User: How can a nanobody grip a surface that mixes aromatic rings, charged side chains and exposed backbone? That is the problem at this site on a TonB C-terminal domain-containing protein from the Klebsiella/Raoultella group.

The target sequence is: MKIPIILLAVALAGCSARPVNTIKFPDRAYQYGVYGTVHVQYDVSNDGRIENIVVNDDDEGFFTKQIVNDMKHWRLEKGHPKKAQKLIVAFERDRVRAKGGFLEN

The starting nanobody is: DVQLVESGGGVVQPGGSLRLSCVASGYTFSDLIFGWYRQAPGKEREKVAHIIAPDYIDYADSAKGRFTISRDESKNTVYLQMNSLRPEDTAAYYCRALVRRSTAKYWGQGTLVTVSS

Predicted complex (target, then binder):
């Protein structure tokens, strides 16, 4: 059984490298067919790291740990710190969709 | 459509016990994921317990050690055994069902639990 992974590309002002920023479908949620949509707020540090992650609308608690663990590995362009950025993550049949930040689609 | 009917609420003294039942119909029981939520007057609805599978049960901190969620496939019923009840457990208790591999989710009508002298 393959667990769907979405490659969330956060657009970077750069020419050669595209960071691999993913949120994985949690293994146990996928195994048991648990779907949902959650709202994430986060900050971006000057080093391009994700900080202060808050996950909302995960009342059942299936997705938060996975999201926090995955976003800690995200790498964005250095020198562009931001506060209170928003991300919507949908865990659906056979995929994880994300929409947020300055990227709408 | 899934229908969820709760029962077993009532008035009980502090330290007492109640068992809530939620009978599910209108869908294959084994394809439903269940939880119990509660809402006290003036507060937001909060999770009490979920049973995703026999080996995947989760409790809110306020319920751990006092409440037990279980399911009986033969009766299409989910239970919440509540022991050592406290006045702060006073709330309307709601059964919640999620359909596996679907976004469909359902609430029951609720059953009232009052813990008071």
């Amino acid at each position: 059984m393959k667990i769907p992974i979405i490659l969330l590309a956060v657009a970077l002002a750069g020419c050669s490298a595209r960071p691999v920023n993913t949120i994985k479908f949690p293994d146990r949620a996928y195994q048991y067919g648990v779907y949902g949509t959650v709202h994430v707020q986060y900050d971006v540090s000057n080093d391009g790291r994700i900080e202060n992650i808050v996950v909302n609308d995960d009342d059942e608690g299936f997705f938060t740990k996975q999201i926090v663990n995955d976003m800690k590995h995200w790498r964005l362009e250095k020198g562009h710190p931001k506060k209170a950025q928003k991300l919507i993550v949908a865990f659906e049949r056979d995929r994880v969709r994300a929409k947020g930040g300055f990227l709408e689609n | 459509d899934v229908q969820l009917v709760e029962s077993g609420g009532g008035v009980v003294q502090p330290g007492g016990s109640l068992r809530l039942s939620c009978v599910a119909s209108g869908y294959t029981f084994s394809d439903l994921i269940f939880g119990w939520y509660r809402q006290a007057p003036g507060k937001e609805r909060e999770k009490v317990a979920h049973i995703i599978a026999p080996d995947y049960i989760d409790y809110a901190d306020s319920a751990k050690g006092r409440f037990t969620i279980s399911r009986d496939e033969s009766k299409n019923t989910v239970y919440l055994q509540m022991n050592s009840l406290r006045p702060e457990d006073t709330a309307a208790y709601y059964c919640r069902a999620l359909v596996r591999r679907s976004t469909a989710k359902y609430w029951g009508q609720g059953t009232l639990v009052t813990v008071s002298s």

Expert: Rings offer surface to cover, while charged and polar groups need partners to replace the water they lose. Here the binder's CDR2 and CDR3 loops meet the target's helical Arg28 and Tyr32, its Gly33 to Tyr35 loop, and another loop bearing Glu60 and Phe62. All structures and binding effects below are computed predictions, not measurements.

Numbering is sequential along each chain, not by an antibody scheme. Each round mutates the binder and is compared with the reference, the best design so far.

User: The first round is Arg101Lys in CDR3. The arginine lies against target Gly33 and Tyr35, and its backbone hydrogen-bonds to Gly33 and Arg93. What happens?

Expert: Predicted affinity is essentially unchanged, so the starting design remains the reference. Lysine keeps the Gly33 backbone bond and the Tyr35 contact, suggesting that arginine's other contacts add little.

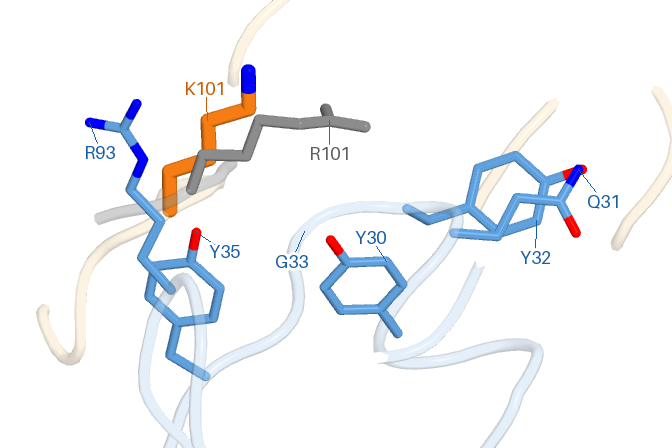
Arg101Lys near target Gly33, Tyr35 and Arg93, with the old side chain gray, the new one orange and target residues blue. Throughout, dashed lines are the polar contacts of just the one model drawn; a bond that most other predictions lack is treated as absent in the text.

User: What about Ala53Asn in CDR2 with Arg100Ile and Ser102Arg in CDR3? Ala53 touches target Tyr32, Arg100 hydrogen-bonds to that residue's backbone, and Ser102 grazes target Tyr35.

Expert: This design scores below the reference and cannot be placed reliably on the target. Isoleucine's side chain cannot donate a hydrogen bond, which may matter, but the three effects are inseparable.

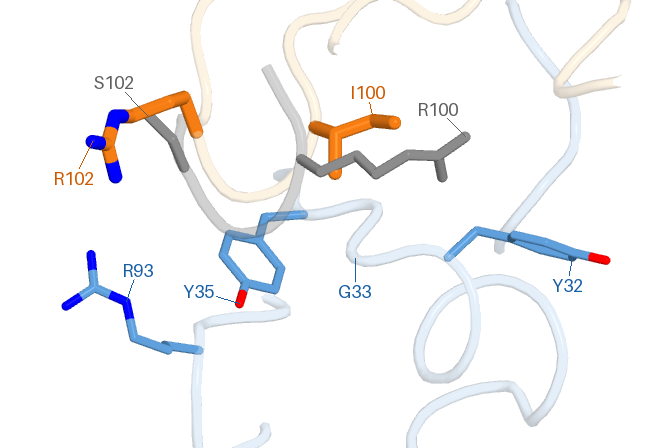
Arg100Ile and Ser102Arg near target Tyr32, Gly33 and Tyr35.

User: And Ser102Thr alone, at that glancing contact with target Tyr35?

Expert: It scores level with the reference and is not kept. Threonine only skims target Gly33 and Tyr35, so its extra methyl probably finds little to cover.

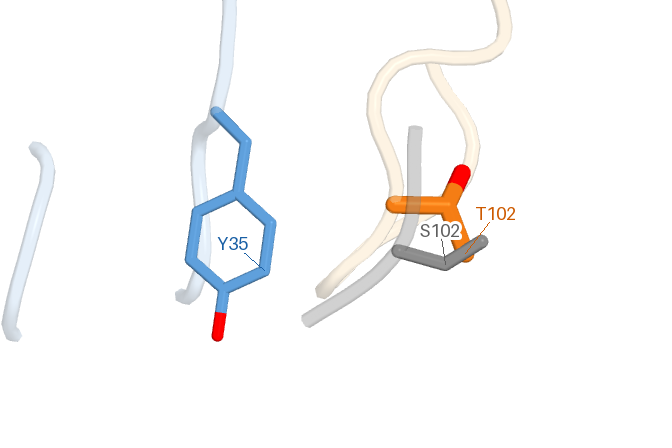
Ser102Thr beside target Tyr35.

User: Arg101Phe replaces the arginine that meets target Gly33, Tyr35 and Arg93. How does it fare?

Expert: Predicted affinity increases, and this becomes the reference. Phenylalanine gives up the Arg93 bond but keeps the Gly33 backbone bond and rests against Gly33 and Tyr35, while binder Arg100 settles against target Tyr32. A flat ring plausibly suits the exposed glycine and neighboring tyrosine better than a flexible, charged chain does.

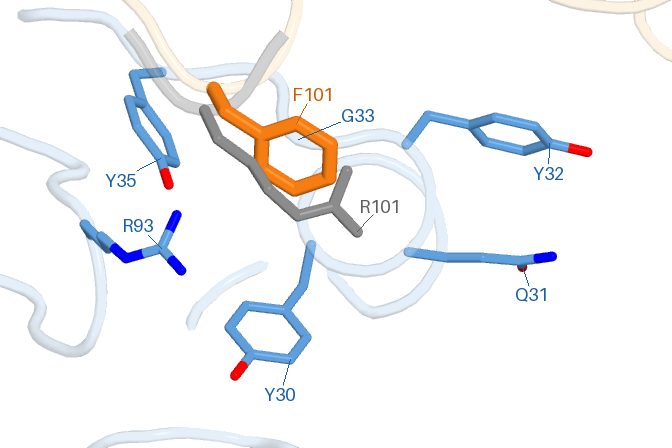
Arg101Phe near target Gly33, Tyr35 and Arg93.

User: Next come Ile33Asn in CDR1, Ile52Arg and Tyr56Phe in CDR2, and Ser102Val. On the target, Ile52 contacts Tyr32 and Phe62, and Tyr56 contacts Arg28 and Tyr32. Ile33 brushes Tyr32 and Val34, and Ser102 brushes Gly33 and Tyr35.

Expert: The combination is predicted to bind far worse, and its binding geometry is uncertain. Putting a charge at position 52, against aromatic rings, is a plausible cause, though the other mutations could contribute.

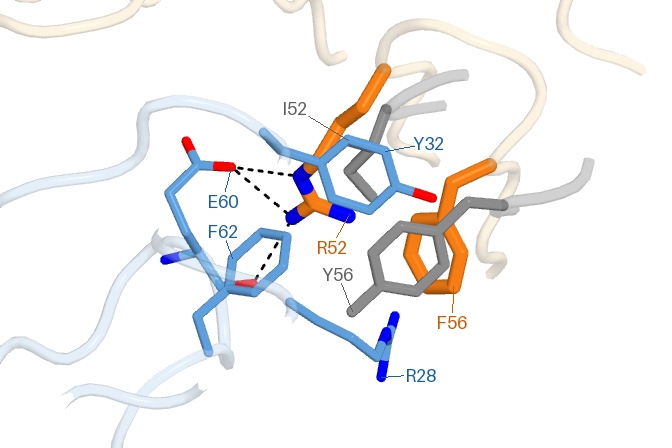
Ile52Arg and Tyr56Phe near target Arg28, Tyr32 and Phe62.

User: What do Tyr56Leu and Phe101Val do? Those rings lie against target Arg28 and Tyr32, and target Gly33 and Tyr35, respectively.

Expert: Predicted affinity decreases sharply, and no dependable arrangement emerges. Valine may be too short to cover what Phe101 covers, but its effect is confounded with the leucine's.

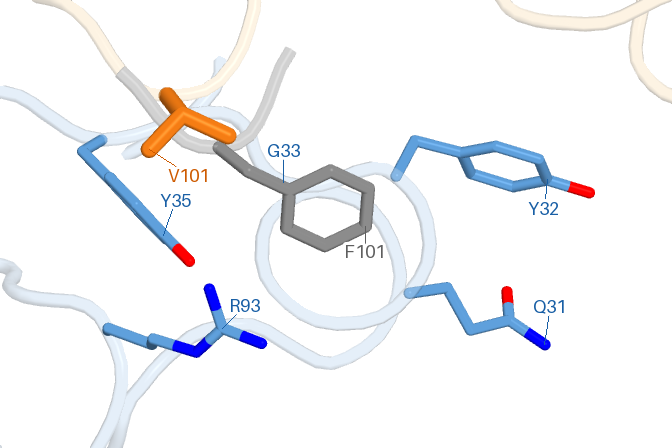
Phe101Val near target Gly33 and Tyr35.

User: Consider Ile52Leu, Arg100Leu and Phe101Arg. Ile52 touches target Tyr32 and Phe62, Arg100 touches Tyr32 and bonds to its backbone, and Phe101 covers target Gly33 and Tyr35.

Expert: The design is predicted to bind worse. Leu52 keeps its partners, but Leu100 loses the hydrogen bond and Arg101 no longer covers Gly33. Binder Lys105 also loses a salt bridge to target Glu60, and new contacts elsewhere apparently fail to compensate. Undoing the helpful phenylalanine probably explains part of the decline.

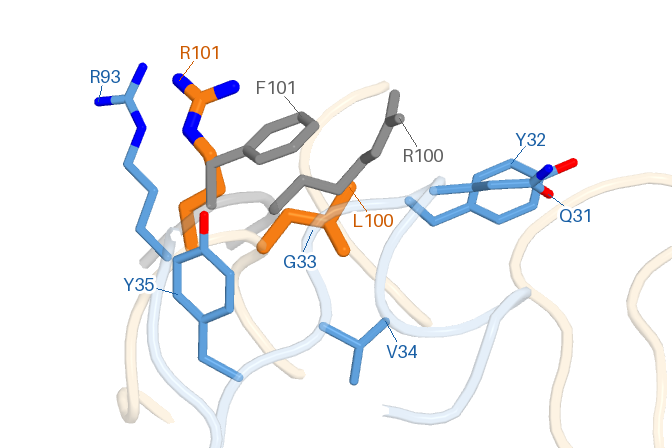
Phe101Arg and Arg100Leu near target Tyr32, Gly33 and Tyr35.

User: How about Leu98Phe, Phe101Tyr and Ser102Phe, all in CDR3? Leu98 leans on target Glu60, Phe101 lies over target Gly33 and Tyr35, and Ser102 just reaches that same pair.

Expert: There is no clear change in predicted affinity, and the reference stays. Tyr101 preserves the phenylalanine's contacts, consistent with a preference for a ring there. Phe98 adds target Phe62, but Phe102 hardly engages and binder Arg100 loses its packing against target Tyr32, so gains and losses may cancel.

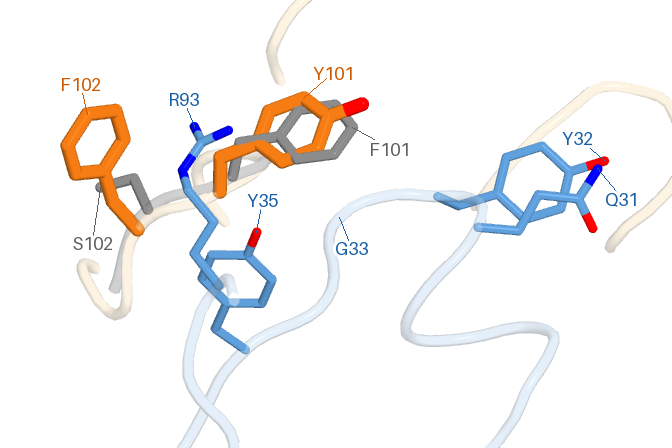
Phe101Tyr and Ser102Phe near target Gly33 and Tyr35.

User: In CDR2, Ala53 touches target Tyr32, while Asp55 now only grazes target Arg28 and Tyr32. What follows from Ala53Tyr with Asp55Asn?

Expert: The pair scores about the same and is set aside. Neither new residue holds a lasting contact, though binder Lys105 gains a hydrogen bond to the target's Tyr35 backbone. These two positions seem peripheral.

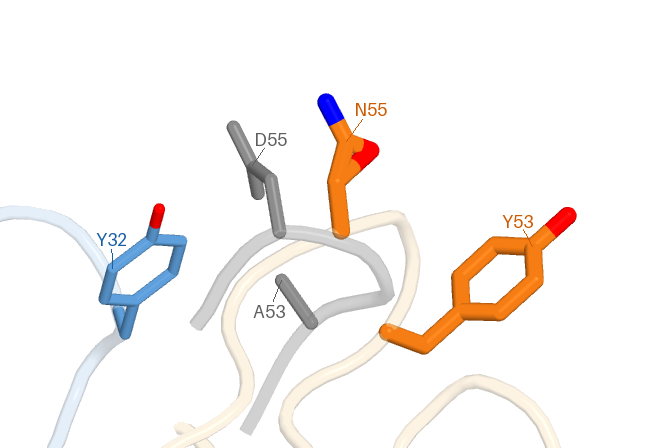
Asp55Asn and Ala53Tyr near target Tyr32.

User: Now take Ile33Leu, Asp55Leu, Tyr56Phe and Leu98Thr. Ile33 and Asp55 make only light contacts around target Tyr32, Tyr56 meets target Arg28 and Tyr32, and Leu98 meets target Glu60.

Expert: Predicted affinity decreases. Leu33 stays marginal, Leu55 has no stable partner, Phe56 keeps the tyrosine's contacts, and Thr98 even hydrogen-bonds to Glu60. The contacts do not explain the loss.

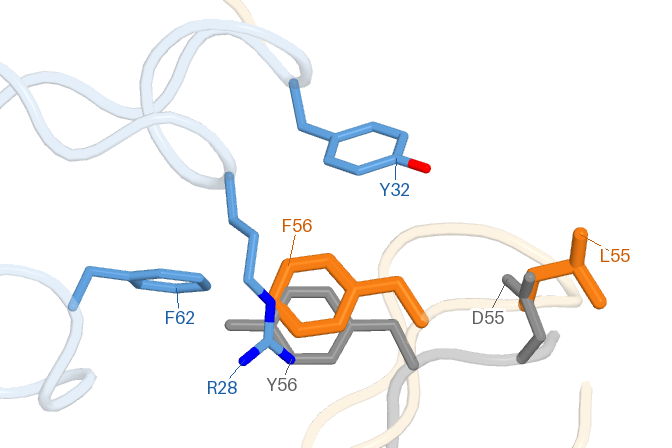
Tyr56Phe and Asp55Leu near target Arg28 and Tyr32.

User: What of Ala53Asn with Tyr56Gln? Both old residues touch target Tyr32, and Tyr56 also reaches target Arg28.

Expert: This pair scores above the reference and replaces it. Gln56 stays against Tyr32, which Asn53 only brushes. Binder Lys105 bonds to the target's Tyr35 backbone, and binder His50 loses contact with target Glu60. That Lys105 bond also appears with Ala53Tyr and Asp55Asn, without benefit, so the gain has no clear explanation. Position 56 evidently need not be aromatic.

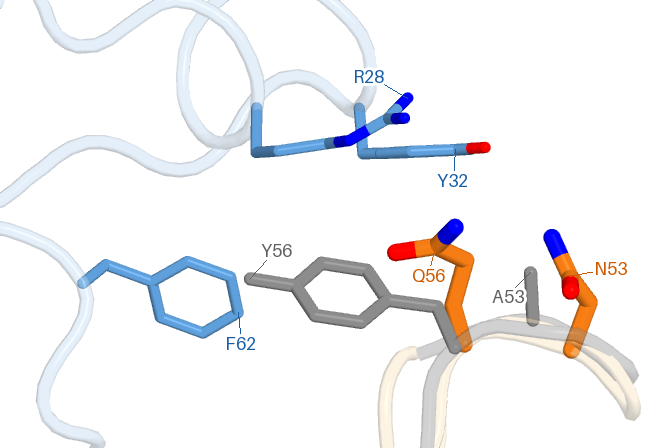
Tyr56Gln and Ala53Asn near target Arg28, Tyr32 and Phe62.

User: Then come Leu98His, Ser102Thr and Thr103Ile in CDR3. Leu98 rests on target Glu60, and the other two make faint contact around target Tyr35.

Expert: The trio is predicted to bind better and is carried forward. His98 contacts target Val34, Tyr35 and Glu60, hydrogen-bonding to both the Tyr35 backbone and Glu60. Ile103 presses against Tyr35, while Thr102 stays marginal. Elsewhere, binder His50 bonds to Glu60 and binder Asp58 forms a salt bridge with target Arg28.

Histidine's polar ring links the two target loops, which leucine, phenylalanine and threonine do not. It may drive the gain, although no variant isolates it.

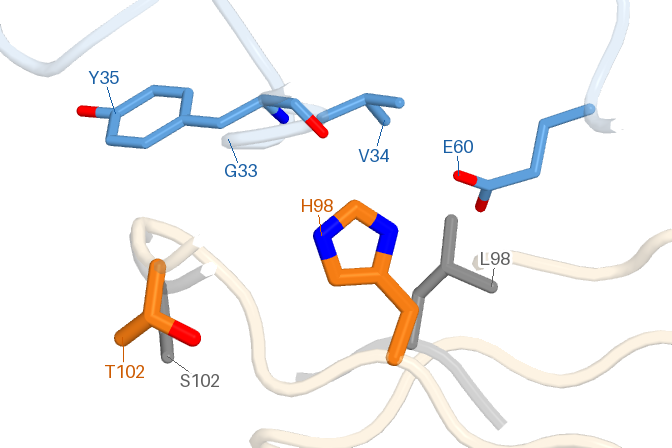
Leu98His and Ser102Thr near target Val34, Tyr35 and Glu60.

User: What happens with Ile33Met and Asp58Glu? Ile33 skims target Tyr32 through Val34 as well as Glu60, and Asp58 in CDR2 makes that salt bridge to target Arg28.

Expert: The result scores below the reference. Met33 gains firmer contact with Val34, but Glu58 loses the salt bridge and sits loosely by target Glu60 and Gly61. The binder's framework contacts shift too, with Tyr37 leaving target Asp59 and Lys47 moving from Glu60 to Asp59. The longer acid may be poorly placed despite carrying the same charge.

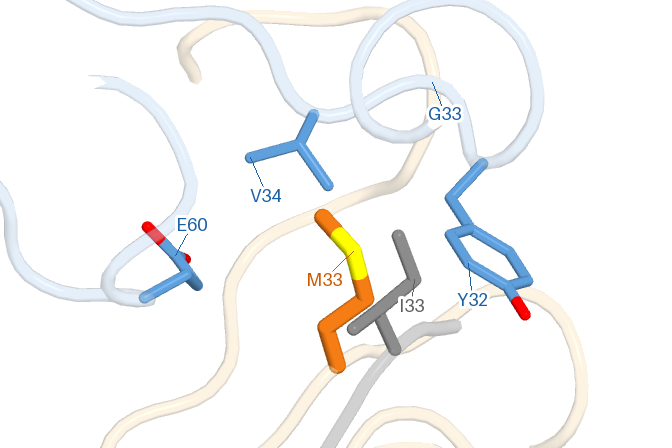
Ile33Met near target Tyr32, Val34 and Glu60.

User: And Asp31Asn in CDR1, Asp55Glu in CDR2 and Ala104Glu in CDR3, where none of the old residues has a persistent target contact?

Expert: Predicted affinity holds steady, as does the reference. The replacements also stay clear of the target, which probably accounts for their lack of effect.

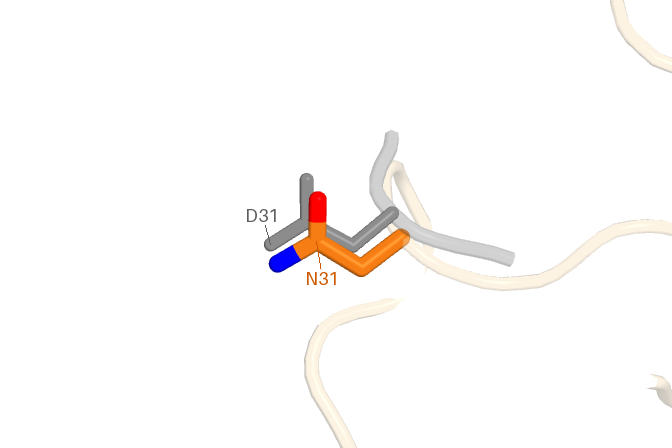
Asp31Asn, with no target residue close enough to be drawn.

User: Next are Asn53Phe, His98Asp and Phe101Pro. Asn53 brushes target Tyr32, and His98 links target Tyr35 and Glu60. Phe101 now covers target Tyr32, Gly33 and Tyr35, retaining its backbone bond to Gly33.

Expert: This design scores far below the reference, with no trustworthy model of the complex. Aspartate could repel Glu60, and proline lacks both an aromatic ring and a backbone NH. Either could be costly.

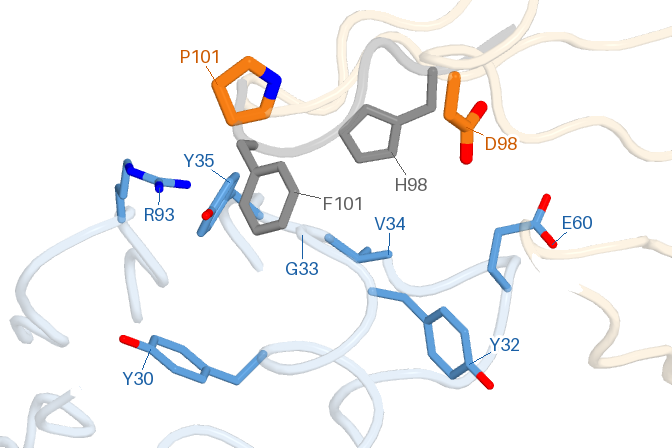
Phe101Pro and His98Asp near target Gly33, Tyr35 and Glu60.

User: What about Asn53Leu, Phe101Leu, Thr102Ile and Ile103Val? Asn53 and Thr102 make light contacts, Phe101 spans target Tyr32, Gly33 and Tyr35, and Ile103 touches Tyr35.

Expert: Predicted affinity decreases steeply. Leu53 meets Tyr32, Val103 keeps Tyr35 and Ile102 remains marginal. Leu101 retains the backbone bond and Tyr35 but no longer covers Tyr32 or Gly33, and binder His50 loses its bond to target Glu60. Hydrophobicity alone seems insufficient at position 101, though the other mutations may share responsibility.

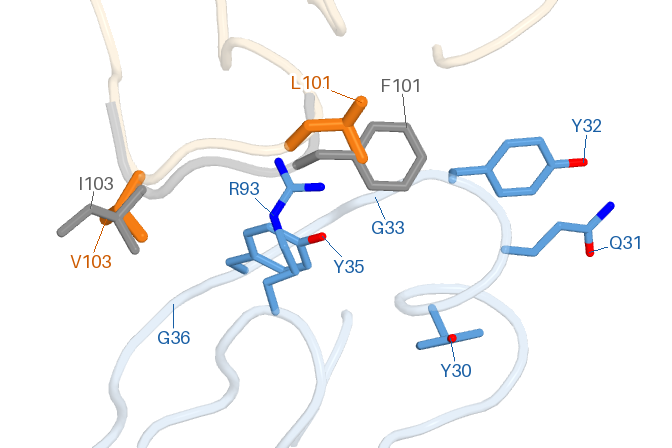
Phe101Leu and Ile103Val near target Tyr32, Gly33 and Tyr35.

User: How do Asn53Leu, Arg96Asn, Phe101Met and Thr102Trp fare? Arg96 in CDR3 forms salt bridges with target Asp59 and Glu60, Phe101 covers the patch around target Gly33, and Asn53 and Thr102 sit at its edges.

Expert: They are predicted to bind much worse, and the binder's position is unresolved. Removing the positive charge facing the acidic loop and the ring at 101 could both hurt, as could the bulky tryptophan.

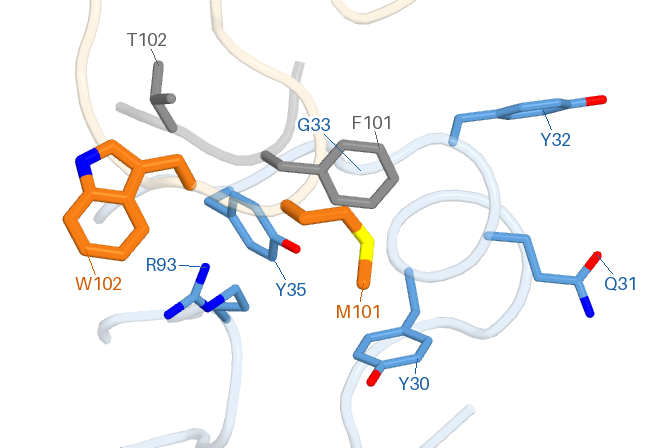
Phe101Met and Thr102Trp near target Tyr32, Gly33 and Tyr35.

User: And Asp31Asn, Asp55Glu, Val99Ile and Ile103Gln? Of the old residues, only Ile103 has a steady partner, target Tyr35.

Expert: Predicted affinity increases, making this the reference. Gln103 keeps Tyr35, adds target Gly36, and hydrogen-bonds to the backbone and side chain of target Thr37. Its long, amide-tipped chain plausibly suits this strand's exposed polar groups. The other three remain out of contact, and Asp31Asn and Asp55Glu make no difference when combined with Ala104Glu. Gln103 is therefore the likeliest contributor, though Ile99 could act indirectly.

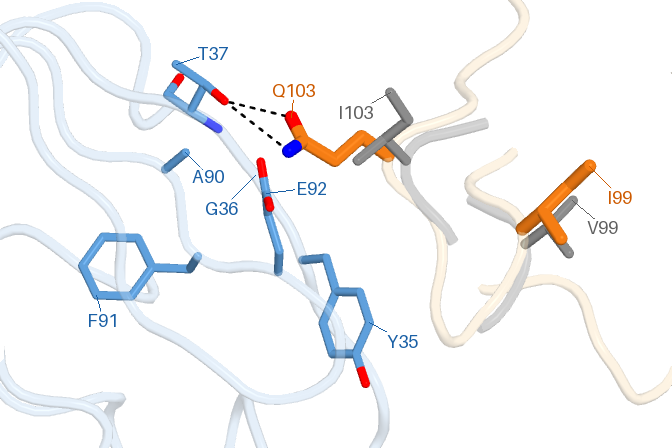
Ile103Gln and Val99Ile near target Tyr35, Gly36 and Thr37.

User: Which design is best overall?

Expert: That last reference, which is predicted to bind far better than the start and has a confidently modeled interface. It carries Asp31Asn, Ala53Asn, Asp55Glu, Tyr56Gln, Leu98His, Val99Ile, Arg101Phe, Ser102Thr and Thr103Gln.

Its sequence is: DVQLVESGGGVVQPGGSLRLSCVASGYTFSNLIFGWYRQAPGKEREKVAHIINPEQIDYADSAKGRFTISRDESKNTVYLQMNSLRPEDTAAYYCRAHIRFTQAKYWGQGTLVTVSS

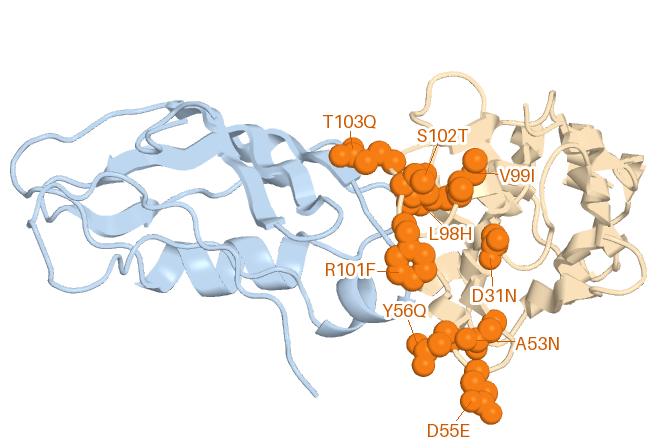
The whole final complex, with the target pale blue, the binder pale orange and side chains that differ from the start shown as orange spheres.

User: So what does this target want from a binder?

Expert: The predictions favor an aromatic ring at binder position 101, covering target Tyr32, Gly33 and Tyr35 while the backbone bonds to Gly33. That is the only gain traced to a single mutation. They also favor hydrophobic Ile52 against target Tyr32 and Phe62, with Arg100 bonding to the Tyr32 backbone.

Around that core, they favor well-placed polar groups. Binder Arg96 pairs with target Asp59 and Glu60, supported by His50 and the framework's Tyr37 and Lys47. Binder His98 links target Glu60 to Tyr35, and Gln103 reaches target Thr37. Binder Asp58 pairs with target Arg28, while Gln56 hydrogen-bonds to Arg28 and Tyr32 in the final model. Binder positions 31, 53, 55, 102 and 104 appear more forgiving.

Mostly on the evidence of combined mutations, the predictions argue against a nonaromatic residue at 101, a charge at 52, an acid at 98, a longer acid at 58, and removing the arginine at 96 or 100.